The binder covered a patch of β-strands, neighbouring loops and a short stretch of helix on large ribosomal subunit protein bL19 from Limosilactobacillus reuteri, a surface that mixes acidic, basic and nonpolar side chains. The binder was an antibody Fv, numbered here sequentially along each chain. No design was made or assayed, and all structures and binding effects were computed.

Target sequence: MRQNKLIEKITASQLRDDIPEFRAGDTVRVHARIVEGSRERIQMFEGVVIKRHGAGISATYTVRKISNGVGVERTFPVHSPRVDKIDVLRYGRVRRAKLYYLRERTGKATRIAERRRDN

Starting design: VH: QVQLVQSGAEVKKPGASVKVSCKAFGYISIHFDIHWVRQAPGQGLEWVGWIKPKNGKTNYAQKFQGRVTMTRDTSISTAYMELSRLRSDDTAVYYCARGSRLNTEKTIWGQGTMVTVSS VL: DIQMTQSPSSVSASVGDRVTIACRASESINKDLNWYQQRPGKAPQLLIYATFVLHSGVPSRFSGSGSGTDFTLTINSLQPEDFATYYCQQEYLDTVTFGGGTKLEIK

In silico complex, binder last:
Amino acid sequence: MRQNKLIEKITASQLRDDIPEFRAGDTVRVHARIVEGSRERIQMFEGVVIKRHGAGISATYTVRKISNGVGVERTFPVHSPRVDKIDVLRYGRVRRAKLYYLRERTGKATRIAERRRDN
Amino acid sequence: QVQLVQSGAEVKKPGASVKVSCKAFGYISIHFDIHWVRQAPGQGLEWVGWIKPKNGKTNYAQKFQGRVTMTRDTSISTAYMELSRLRSDDTAVYYCARGSRLNTEKTIWGQGTMVTVSS
Amino acid sequence: DIQMTQSPSSVSASVGDRVTIACRASESINKDLNWYQQRPGKAPQLLIYATFVLHSGVPSRFSGSGSGTDFTLTINSLQPEDFATYYCQQEYLDTVTFGGGTKLEIK
Repeated sequence: MRQNKLIEKITASQLRDDIPEFRAGDTVRVHARIVEGSRERIQMFEGVVIKRHGAGISATYTVRKISNGVGVERTFPVHSPRVDKIDVLRYGRVRRAKLYYLRERTGKATRIAERRRDN
Repeated sequence: QVQLVQSGAEVKKPGASVKVSCKAFGYISIHFDIHWVRQAPGQGLEWVGWIKPKNGKTNYAQKFQGRVTMTRDTSISTAYMELSRLRSDDTAVYYCARGSRLNTEKTIWGQGTMVTVSS
Repeated sequence: DIQMTQSPSSVSASVGDRVTIACRASESINKDLNWYQQRPGKAPQLLIYATFVLHSGVPSRFSGSGSGTDFTLTINSLQPEDFATYYCQQEYLDTVTFGGGTKLEIK
């Protein structure tokens, strides 16, 4: 009990609450610090989020792009201190379909309805 | 939901100091930086600096080095900007703004504090 | 040390006009350029970030473009509420710099 609470406190202090809202289908640009052996560099990776899952400090997301005709994917921890900046460039169709579904279900208990984007 | 409320207008004489406060209400985060920006009457926006509430680290515009001090008290969710050795061209509205490089979308501004420096 | 130069310093235009505002950085800022709108007597409001991404609630008549050192804000079909001052703002490094502003006035 006491040890679990300490671990939870340490983990909670590493969680970031300034992470942009994004999900599968969105296009993002990730500015990441990359360690290659003994050196560091900043690399931008721009593509479509193909999944985001997990909870707390272990949450991750995967971004896919086409580079020279080849699909390239990278997976990032959501709370990574190595991610310097995330730009959410465009909402995807998955996100729009989700908002549309919530709009149709705006019946009796709808405090979960979110702002949607119209065409 | 998150609001930044600044202290009231101040009238100061040349040579004095002024300390402006910026209190955050609503969801409080130490991961967002607090920026200070001023605007002299009829003039453009001028960045003064930022403070990171998490660790108190600051970065000041070169023009203000040696005259400005930014502090915070996380226990009351309040940031402060103190400007010393005031002169008439320091007359301006001083804004605080909450922002994050990771998530520029969530930038929020306070209402501004008028500081008048006159004889 | 990154200096931001806006042009023009002011523009007179009519409702329905298309207006273009330029912003030039003294060195490359990649795409880390924001645009702010400030109405008289109000705090500045974020309009565009990351060069072209509209902030929530910003009408589609606003658009941004550019990369490196040269950036542009465009307002299509100007509306009465768009008469304000516009500032570009870089956030490429640990510092922030605003452009000098462009006042958009009703003709």

At the start, the heavy chain lay against target residues L15 to P20 and D84 to I86, while the light chain met target M44, K85, D87 and L89. Each candidate was built from the working design, the best so far, and compared with it. Mutations were carried forward only where stated.

The first candidate was heavy-chain H31->F + N103->L. The histidine had hydrogen-bonded to the backbone of target L15 and rested on R16, and the asparagine had bonded to the backbone of target D18 and touched P20. In this variant, the binder's predicted hold on the target was far weaker. No reliable pose emerged. Neither new side chain can form hydrogen bonds, a plausible cause, although the two effects were not separated.

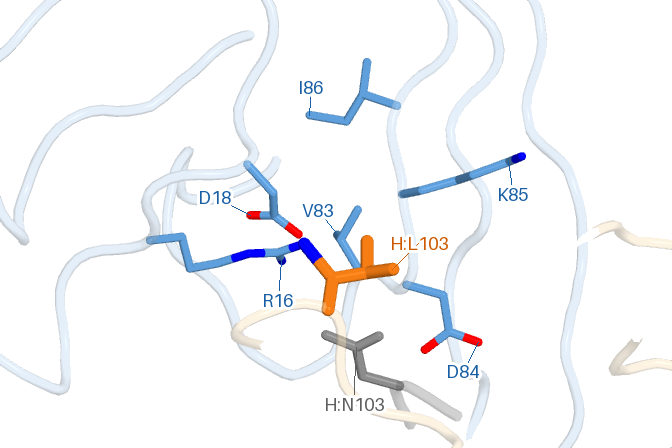
Heavy-chain N103->L near target R16, D18 and V83 to I86, with the old side chain gray, the new one orange and target residues blue. Here and below, any dashes link polar atoms that lie close in one sampled model; the description keeps to bonds found in a majority of the models.

Heavy-chain Y27->R + light-chain K31->D replaced a tyrosine hydrogen-bonded to target D17 and a lysine close to the like-charged target R29. What the pair produced was far weaker predicted binding. The complex could not be modelled with confidence, so contacts did not explain why two apparently complementary charges fared so poorly.

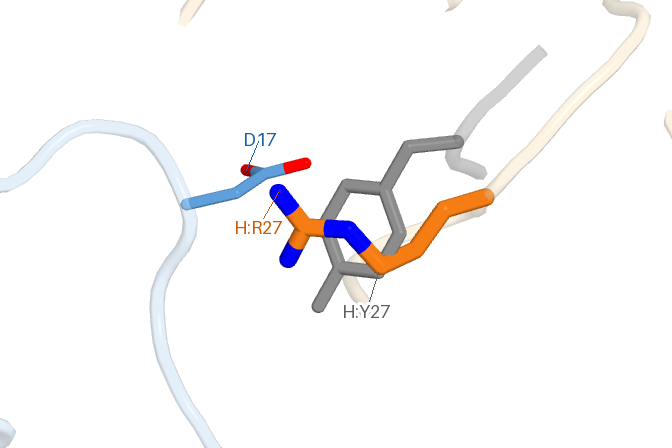
Heavy-chain Y27->R beside target D17.

Heavy-chain R101->H + light-chain K31->E + light-chain V53->I altered residues that had, respectively, formed a salt bridge with target D84, sat near R29 and touched L89. With these mutations, the binder was expected to bind much less avidly, and its placement became uncertain. Histidine, short and mostly neutral, may have failed to sustain the salt bridge, but the other mutations could also have contributed.

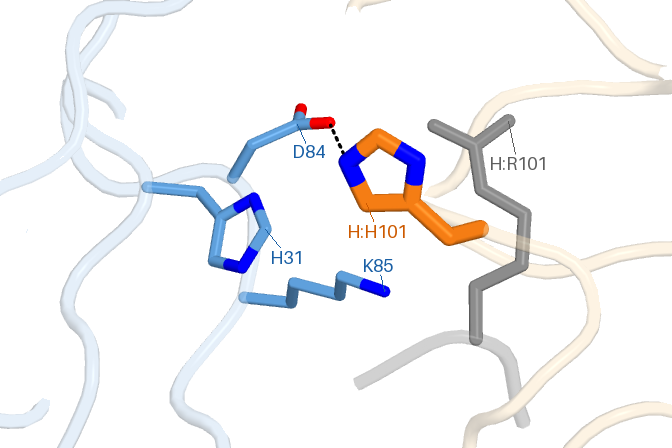
Heavy-chain R101->H with target H31, D84 and K85.

Light-chain N30->D changed a CDR-L1 residue lying against target M44. Predicted recognition of the target continued essentially unaltered. The similarly sized aspartate still touched M44, and new contacts elsewhere, including a salt bridge from heavy-chain R98 to target D17, brought no evident advantage.

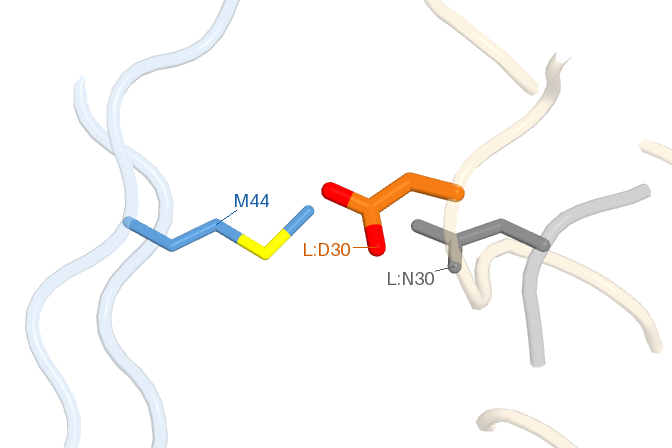
Light-chain N30->D next to target M44.

Heavy-chain H31->R + R101->K replaced the histidine contacting target L15 and R16 and the arginine paired with target D84. The binder's modelled hold was far weaker, with no dependable pose. An arginine near target R16 might have been repelled, and lysine lacks arginine's geometry for gripping a carboxylate, but neither explanation was isolated.

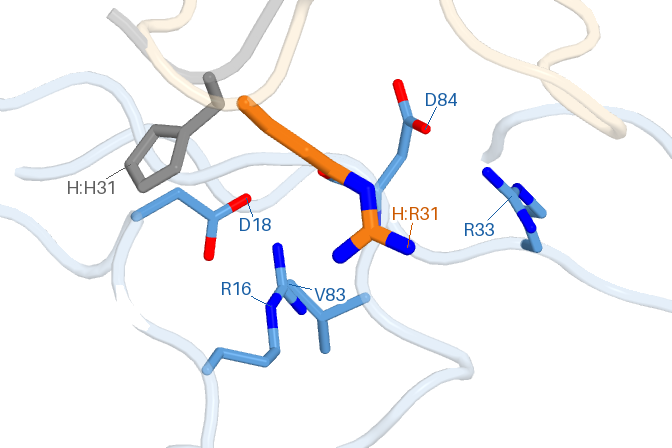
Heavy-chain H31->R with target R16, D18, R33, V83 and D84.

Light-chain K31->G removed the positive side chain near target R29. The computed result was about the same binding. Glycine made no lasting contact, and light-chain N30 left target M44, while light-chain L54 and G57 reached target R103 and T106. Any relief of repulsion may have been offset by this rearrangement.

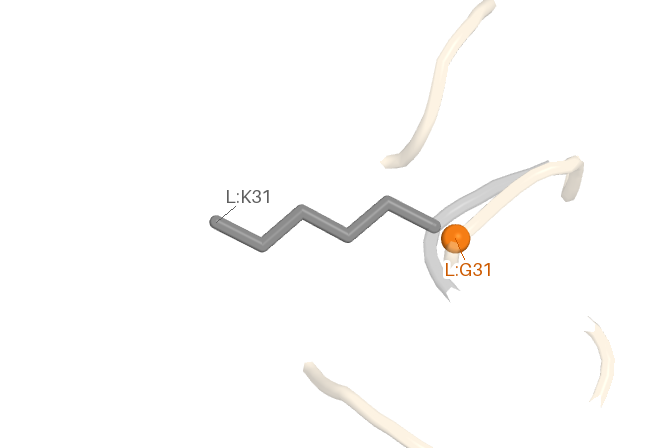
Light-chain K31->G, with no target residue near enough to draw.

Light-chain N30->Q + E91->D lengthened the residue touching target M44 and shortened the one paired with target K85. With both, the binder was predicted to bind more avidly, and this became the working design. Glutamine kept the M44 contact and hydrogen-bonded to the backbone of target I42, aspartate preserved the salt bridge, and light-chain Y92 settled against I42. Added contact with that strand may have helped, though neither mutation could be credited alone.

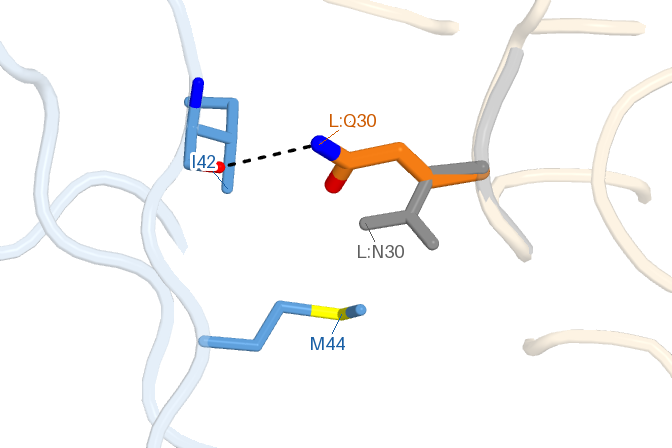
Light-chain N30->Q with target I42 and M44.

Light-chain L54->Y enlarged a CDR-L2 residue that had no persistent target contact. Predicted recognition deteriorated sharply, and no trustworthy pose remained. Contacts offered no explanation, although the bulkier ring might have disturbed the loop facing target D87 and L89.

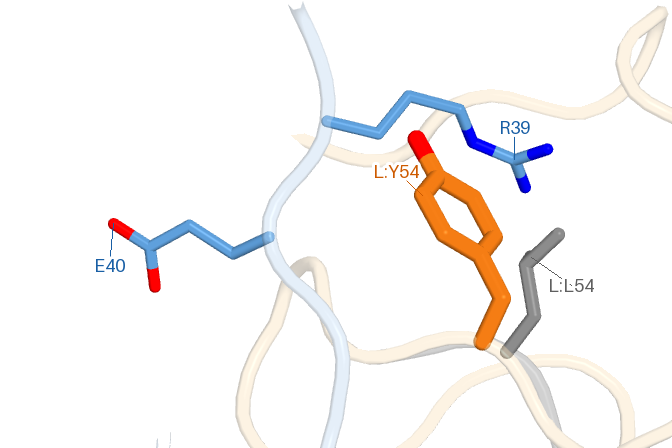
Light-chain L54->Y with target R39 and E40.

Light-chain D91->R reversed the charge of the CDR-L3 residue bridged to target K85. In this variant, the computed hold was probably weaker. Arginine found no stable partner, although light-chain D32 now leaned on K85. The target lysine presumably suited an acidic neighbour, since both glutamate and aspartate had paired with it.

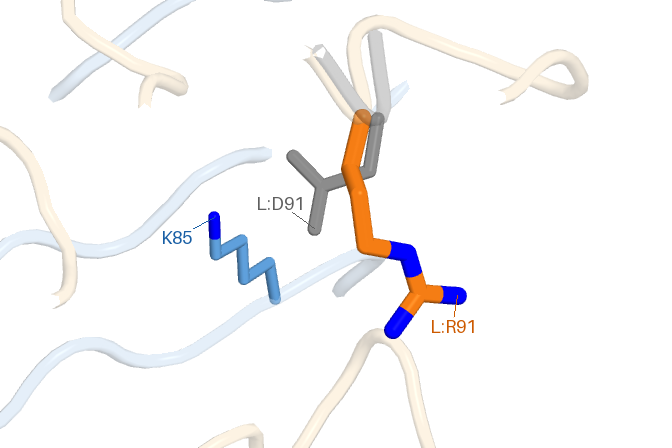
Light-chain D91->R beside target K85.

Light-chain Q30->F + D94->Q replaced the glutamine contacting target I42 and M44 and an aspartate that bridged to target R33 while lying near E40. What they produced in the model was probably weaker binding. Phenylalanine touched M44 without the backbone hydrogen bond, the new glutamine made no steady contact, and light-chain Y92 left I42. Losing either polar interaction could have mattered.

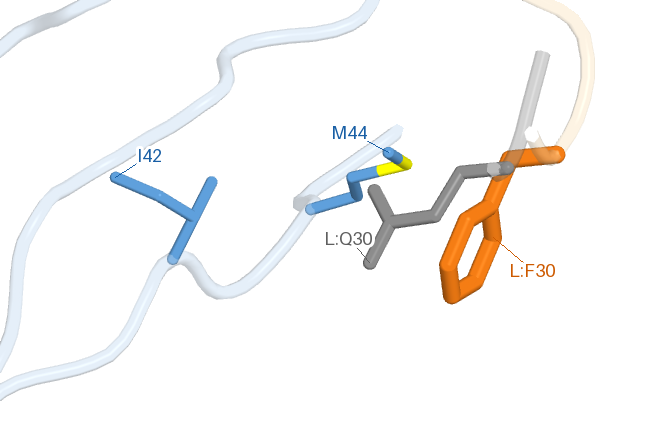
Light-chain Q30->F with target I42 and M44.

Heavy-chain P53->I + heavy-chain G99->A + light-chain T51->S changed residues in CDR-H2, CDR-H3 and CDR-L2, none in regular contact with the target. The binder was expected to bind more avidly, and all three were carried forward. The new residues made no regular contact either, leaving the gain unexplained. An effect on loop shape or flexibility was one possibility.

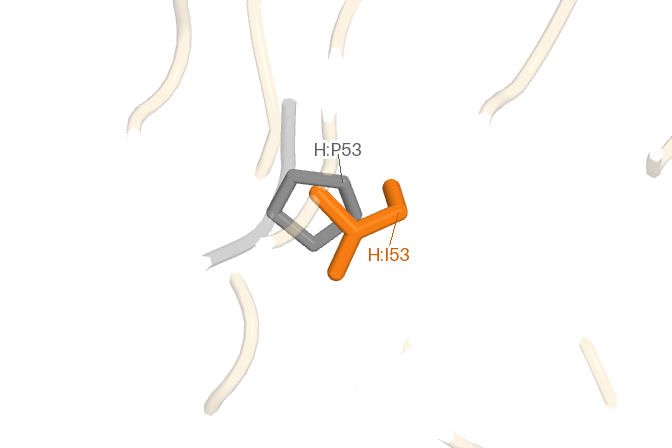
Heavy-chain P53->I, with no target residue within drawing distance.

Heavy-chain F32->Y + light-chain K31->T + light-chain Y92->S altered side chains resting on target D18, R29 and I42, respectively. Modelled recognition deteriorated. The new tyrosine stayed on D18 and threonine hydrogen-bonded to R29, but serine lost I42, as did light-chain Q30 and L93. The retreat from I42 may have outweighed the added bond.

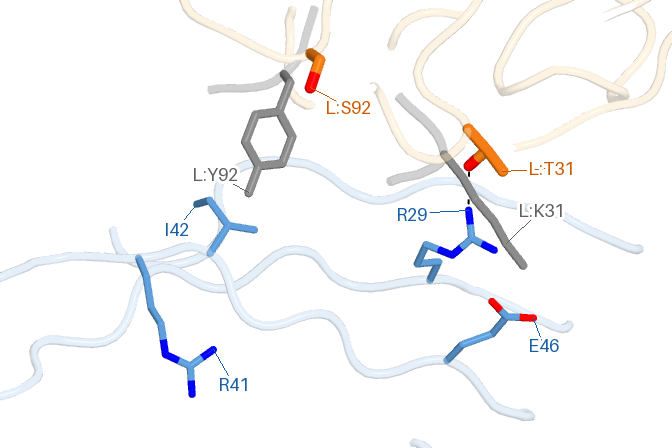
Light-chain K31->T + Y92->S with target R29, R41, I42 and E46.

Heavy-chain S100->K + light-chain V53->F replaced a serine hydrogen-bonded to target D18 and a valine lying on target L89. The predicted hold was far weaker, and the binder could not be placed reliably. Although lysine complements aspartate and phenylalanine is nonpolar like leucine, either may have been too large for its site.

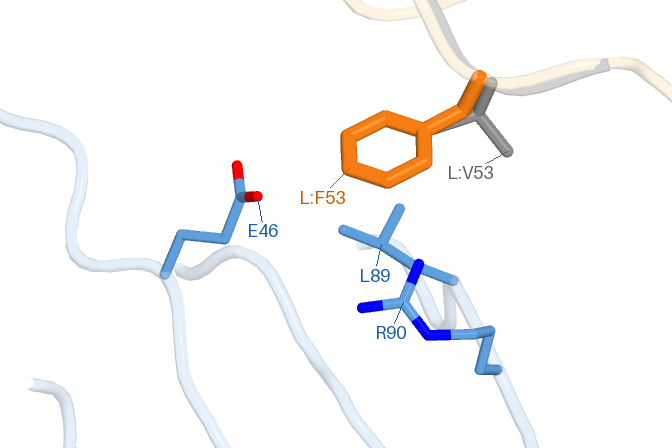
Light-chain V53->F with target E46, L89 and R90.

Light-chain K31->G + D32->S removed a lysine pressed against target R29 and an aspartate that bridged to target K85 but sat near D87. The pair produced slightly tighter predicted binding and entered the working design. Glycine only grazed target R29 and M44, and serine only brushed target H31 and K85. Shedding two like-charge pairings may have just outweighed the lost salt bridge.

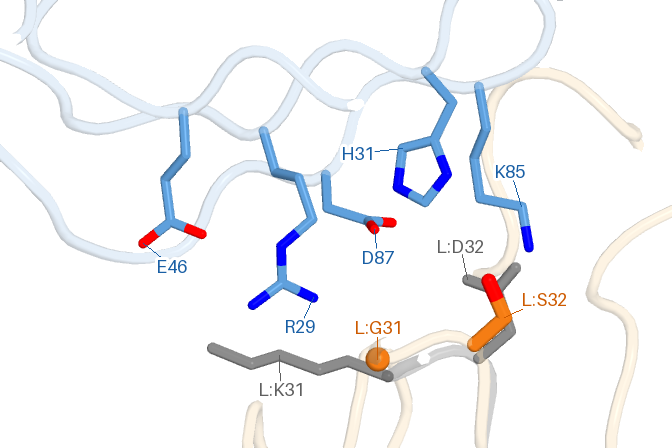
Light-chain K31->G + D32->S with target R29, H31, E46, K85 and D87.

Light-chain Q30->N restored the starting residue in place of the glutamine contacting target M44 and the I42 backbone. With it, the binder was expected to bind much as before. The pose shifted: asparagine kept M44 and bonded through its own backbone to target R29, while heavy-chain Q1 reached target N119. The bond to I42 thus appeared replaceable, but the working design retained glutamine.

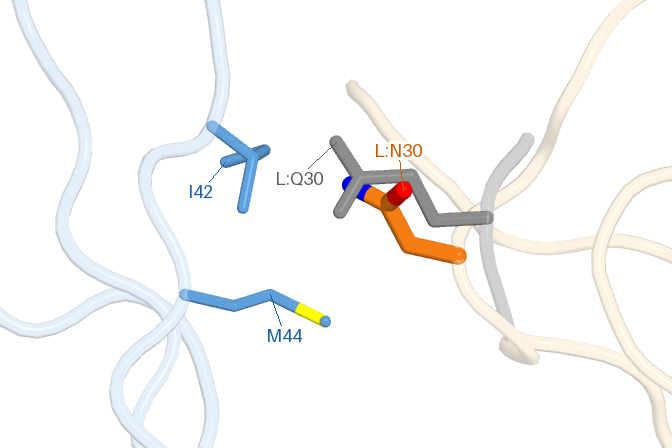
Light-chain Q30->N with target I42 and M44.

Heavy-chain Y27->R + light-chain S32->T changed the tyrosine bonded to target D17 and the serine at the edge of target H31 and K85. Predicted recognition stayed about level. Arginine formed a salt bridge with D17 and threonine rested on K85, while heavy-chain R101 and L102 lost packing against target D84 and I19. Gains and losses may have cancelled. The tolerance of Y27->R here suggested that its earlier result owed something to light-chain K31->D or to the different background.

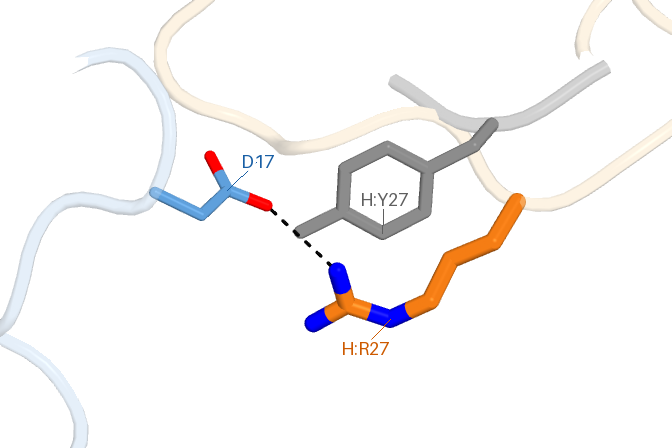
Heavy-chain Y27->R next to target D17.

Heavy-chain T104->P + light-chain Q30->D replaced a threonine in marginal contact with target K85 and D87 and the glutamine on target I42 and M44. In this variant, the computed hold was far weaker. Proline skimmed D87, and aspartate kept only M44. Heavy-chain L102 lost target I19 and heavy-chain N103 lost its bond to target D18, despite new contacts with target L6, I7 and I10 elsewhere. Since aspartate had been tolerated at light-chain position 30, distortion of CDR-H3 by proline seemed the likelier cause.

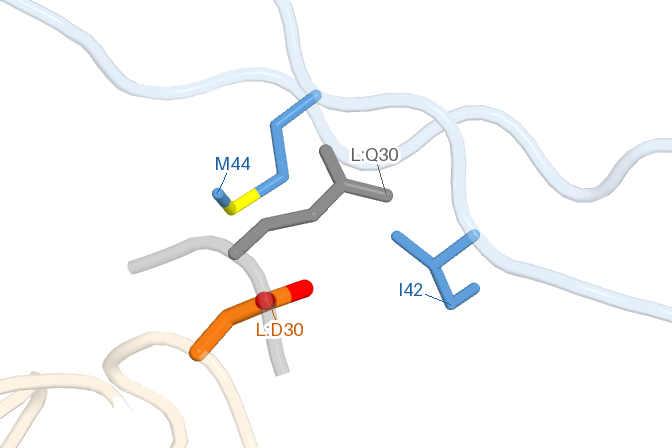
Light-chain Q30->D with target I42 and M44.

Heavy-chain T107->I changed a CDR-H3 residue with no sustained target contact. What it produced was tighter predicted binding, and it was carried forward. Isoleucine made no sustained contact either, so the benefit was presumably indirect, perhaps through better packing at the base of the loop.

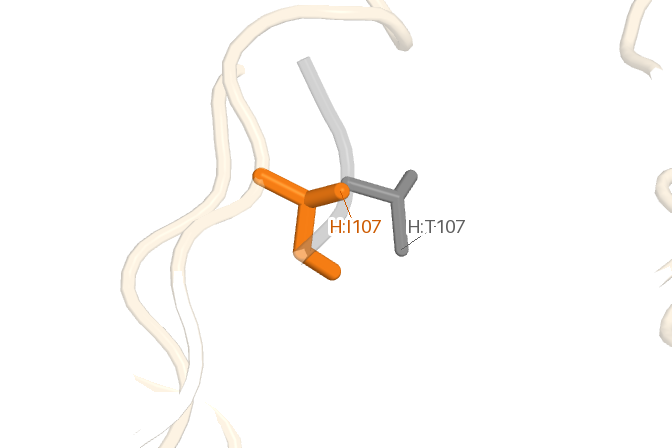
Heavy-chain T107->I, with no target residue close enough to show.

Heavy-chain K52->R + heavy-chain E105->K + light-chain Q30->F altered a lysine without steady target contact, a glutamate bridged to target R117 and the glutamine on target I42 and M44. With these, the binder was predicted to bind about as avidly as before, and they were not adopted. Neither new heavy-chain residue engaged the target, and phenylalanine kept only M44. Contacts gained by heavy-chain Y27 and H31 with target D17 and L15 may have compensated.

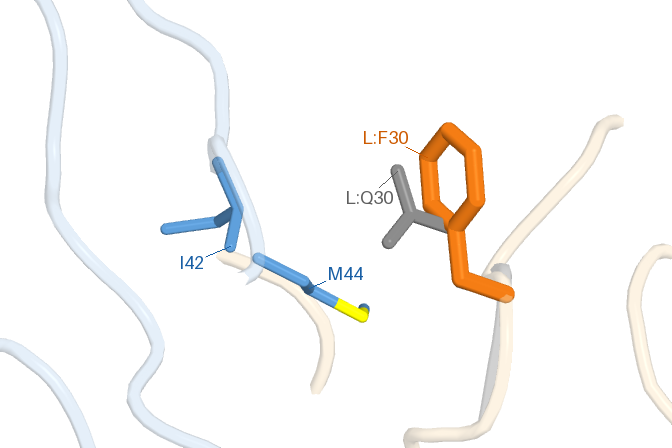
Light-chain Q30->F beside target I42 and M44.

The best design overall carried heavy-chain P53->I + G99->A + T107->I and light-chain N30->Q + K31->G + D32->S + T51->S + E91->D. Its predicted binding was far better than that of the starting design, and its interface was modelled with confidence.

Final design: VH: QVQLVQSGAEVKKPGASVKVSCKAFGYISIHFDIHWVRQAPGQGLEWVGWIKIKNGKTNYAQKFQGRVTMTRDTSISTAYMELSRLRSDDTAVYYCARASRLNTEKIIWGQGTMVTVSS VL: DIQMTQSPSSVSASVGDRVTIACRASESIQGSLNWYQQRPGKAPQLLIYASFVLHSGVPSRFSGSGSGTDFTLTINSLQPEDFATYYCQQDYLDTVTFGGGTKLEIK

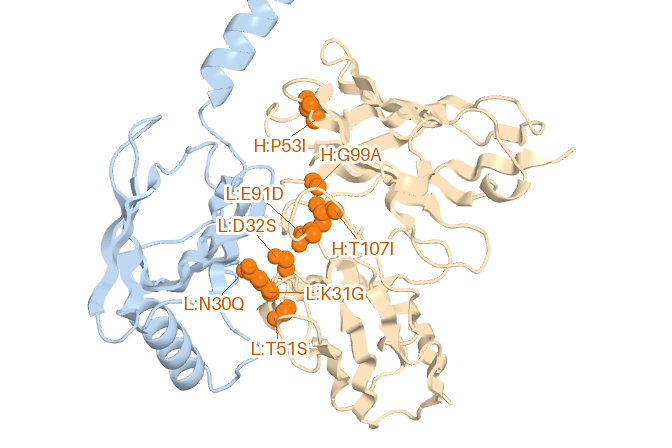
The whole final complex, with the target pale blue, the binder pale orange and side chains that differ from the start as orange spheres.

The predictions favored an interface centred on CDR-H3. Nonpolar heavy-chain L102 lay among target R16, D18, I19, V83, K85 and I86 and made a backbone hydrogen bond with I86. Around it, heavy-chain R101 supplied a positive charge for target D84, and compact, polar heavy-chain S100 and N103 bonded to target D18. Heavy-chain S29 and H31 added hydrogen bonds to target D17 and the S13 backbone, and aromatic heavy-chain F32 rested on D18.

On the light chain, the favored design placed acids at positions 91 and 94 opposite target K85 and R33. Light-chain Q30, Y92 and L93 met the strand around target I42 with hydrogen bonds and packing, although position 30 tolerated alternatives. Nonpolar light-chain F52 and V53 covered target L89, and small neutral residues at light-chain 31 and 32 were slightly preferred as a pair. Some loop mutations away from the contacts also helped, most clearly isoleucine at heavy-chain 107.

The predictions argued against tyrosine at light-chain 54 and probably against arginine at light-chain 91. On the less direct evidence of combined mutations, they also disfavored replacing heavy-chain H31, R101 or N103, adding bulk at heavy-chain 100 or light-chain 53, placing an acid at light-chain 31, shrinking light-chain Y92 and introducing proline at heavy-chain 104.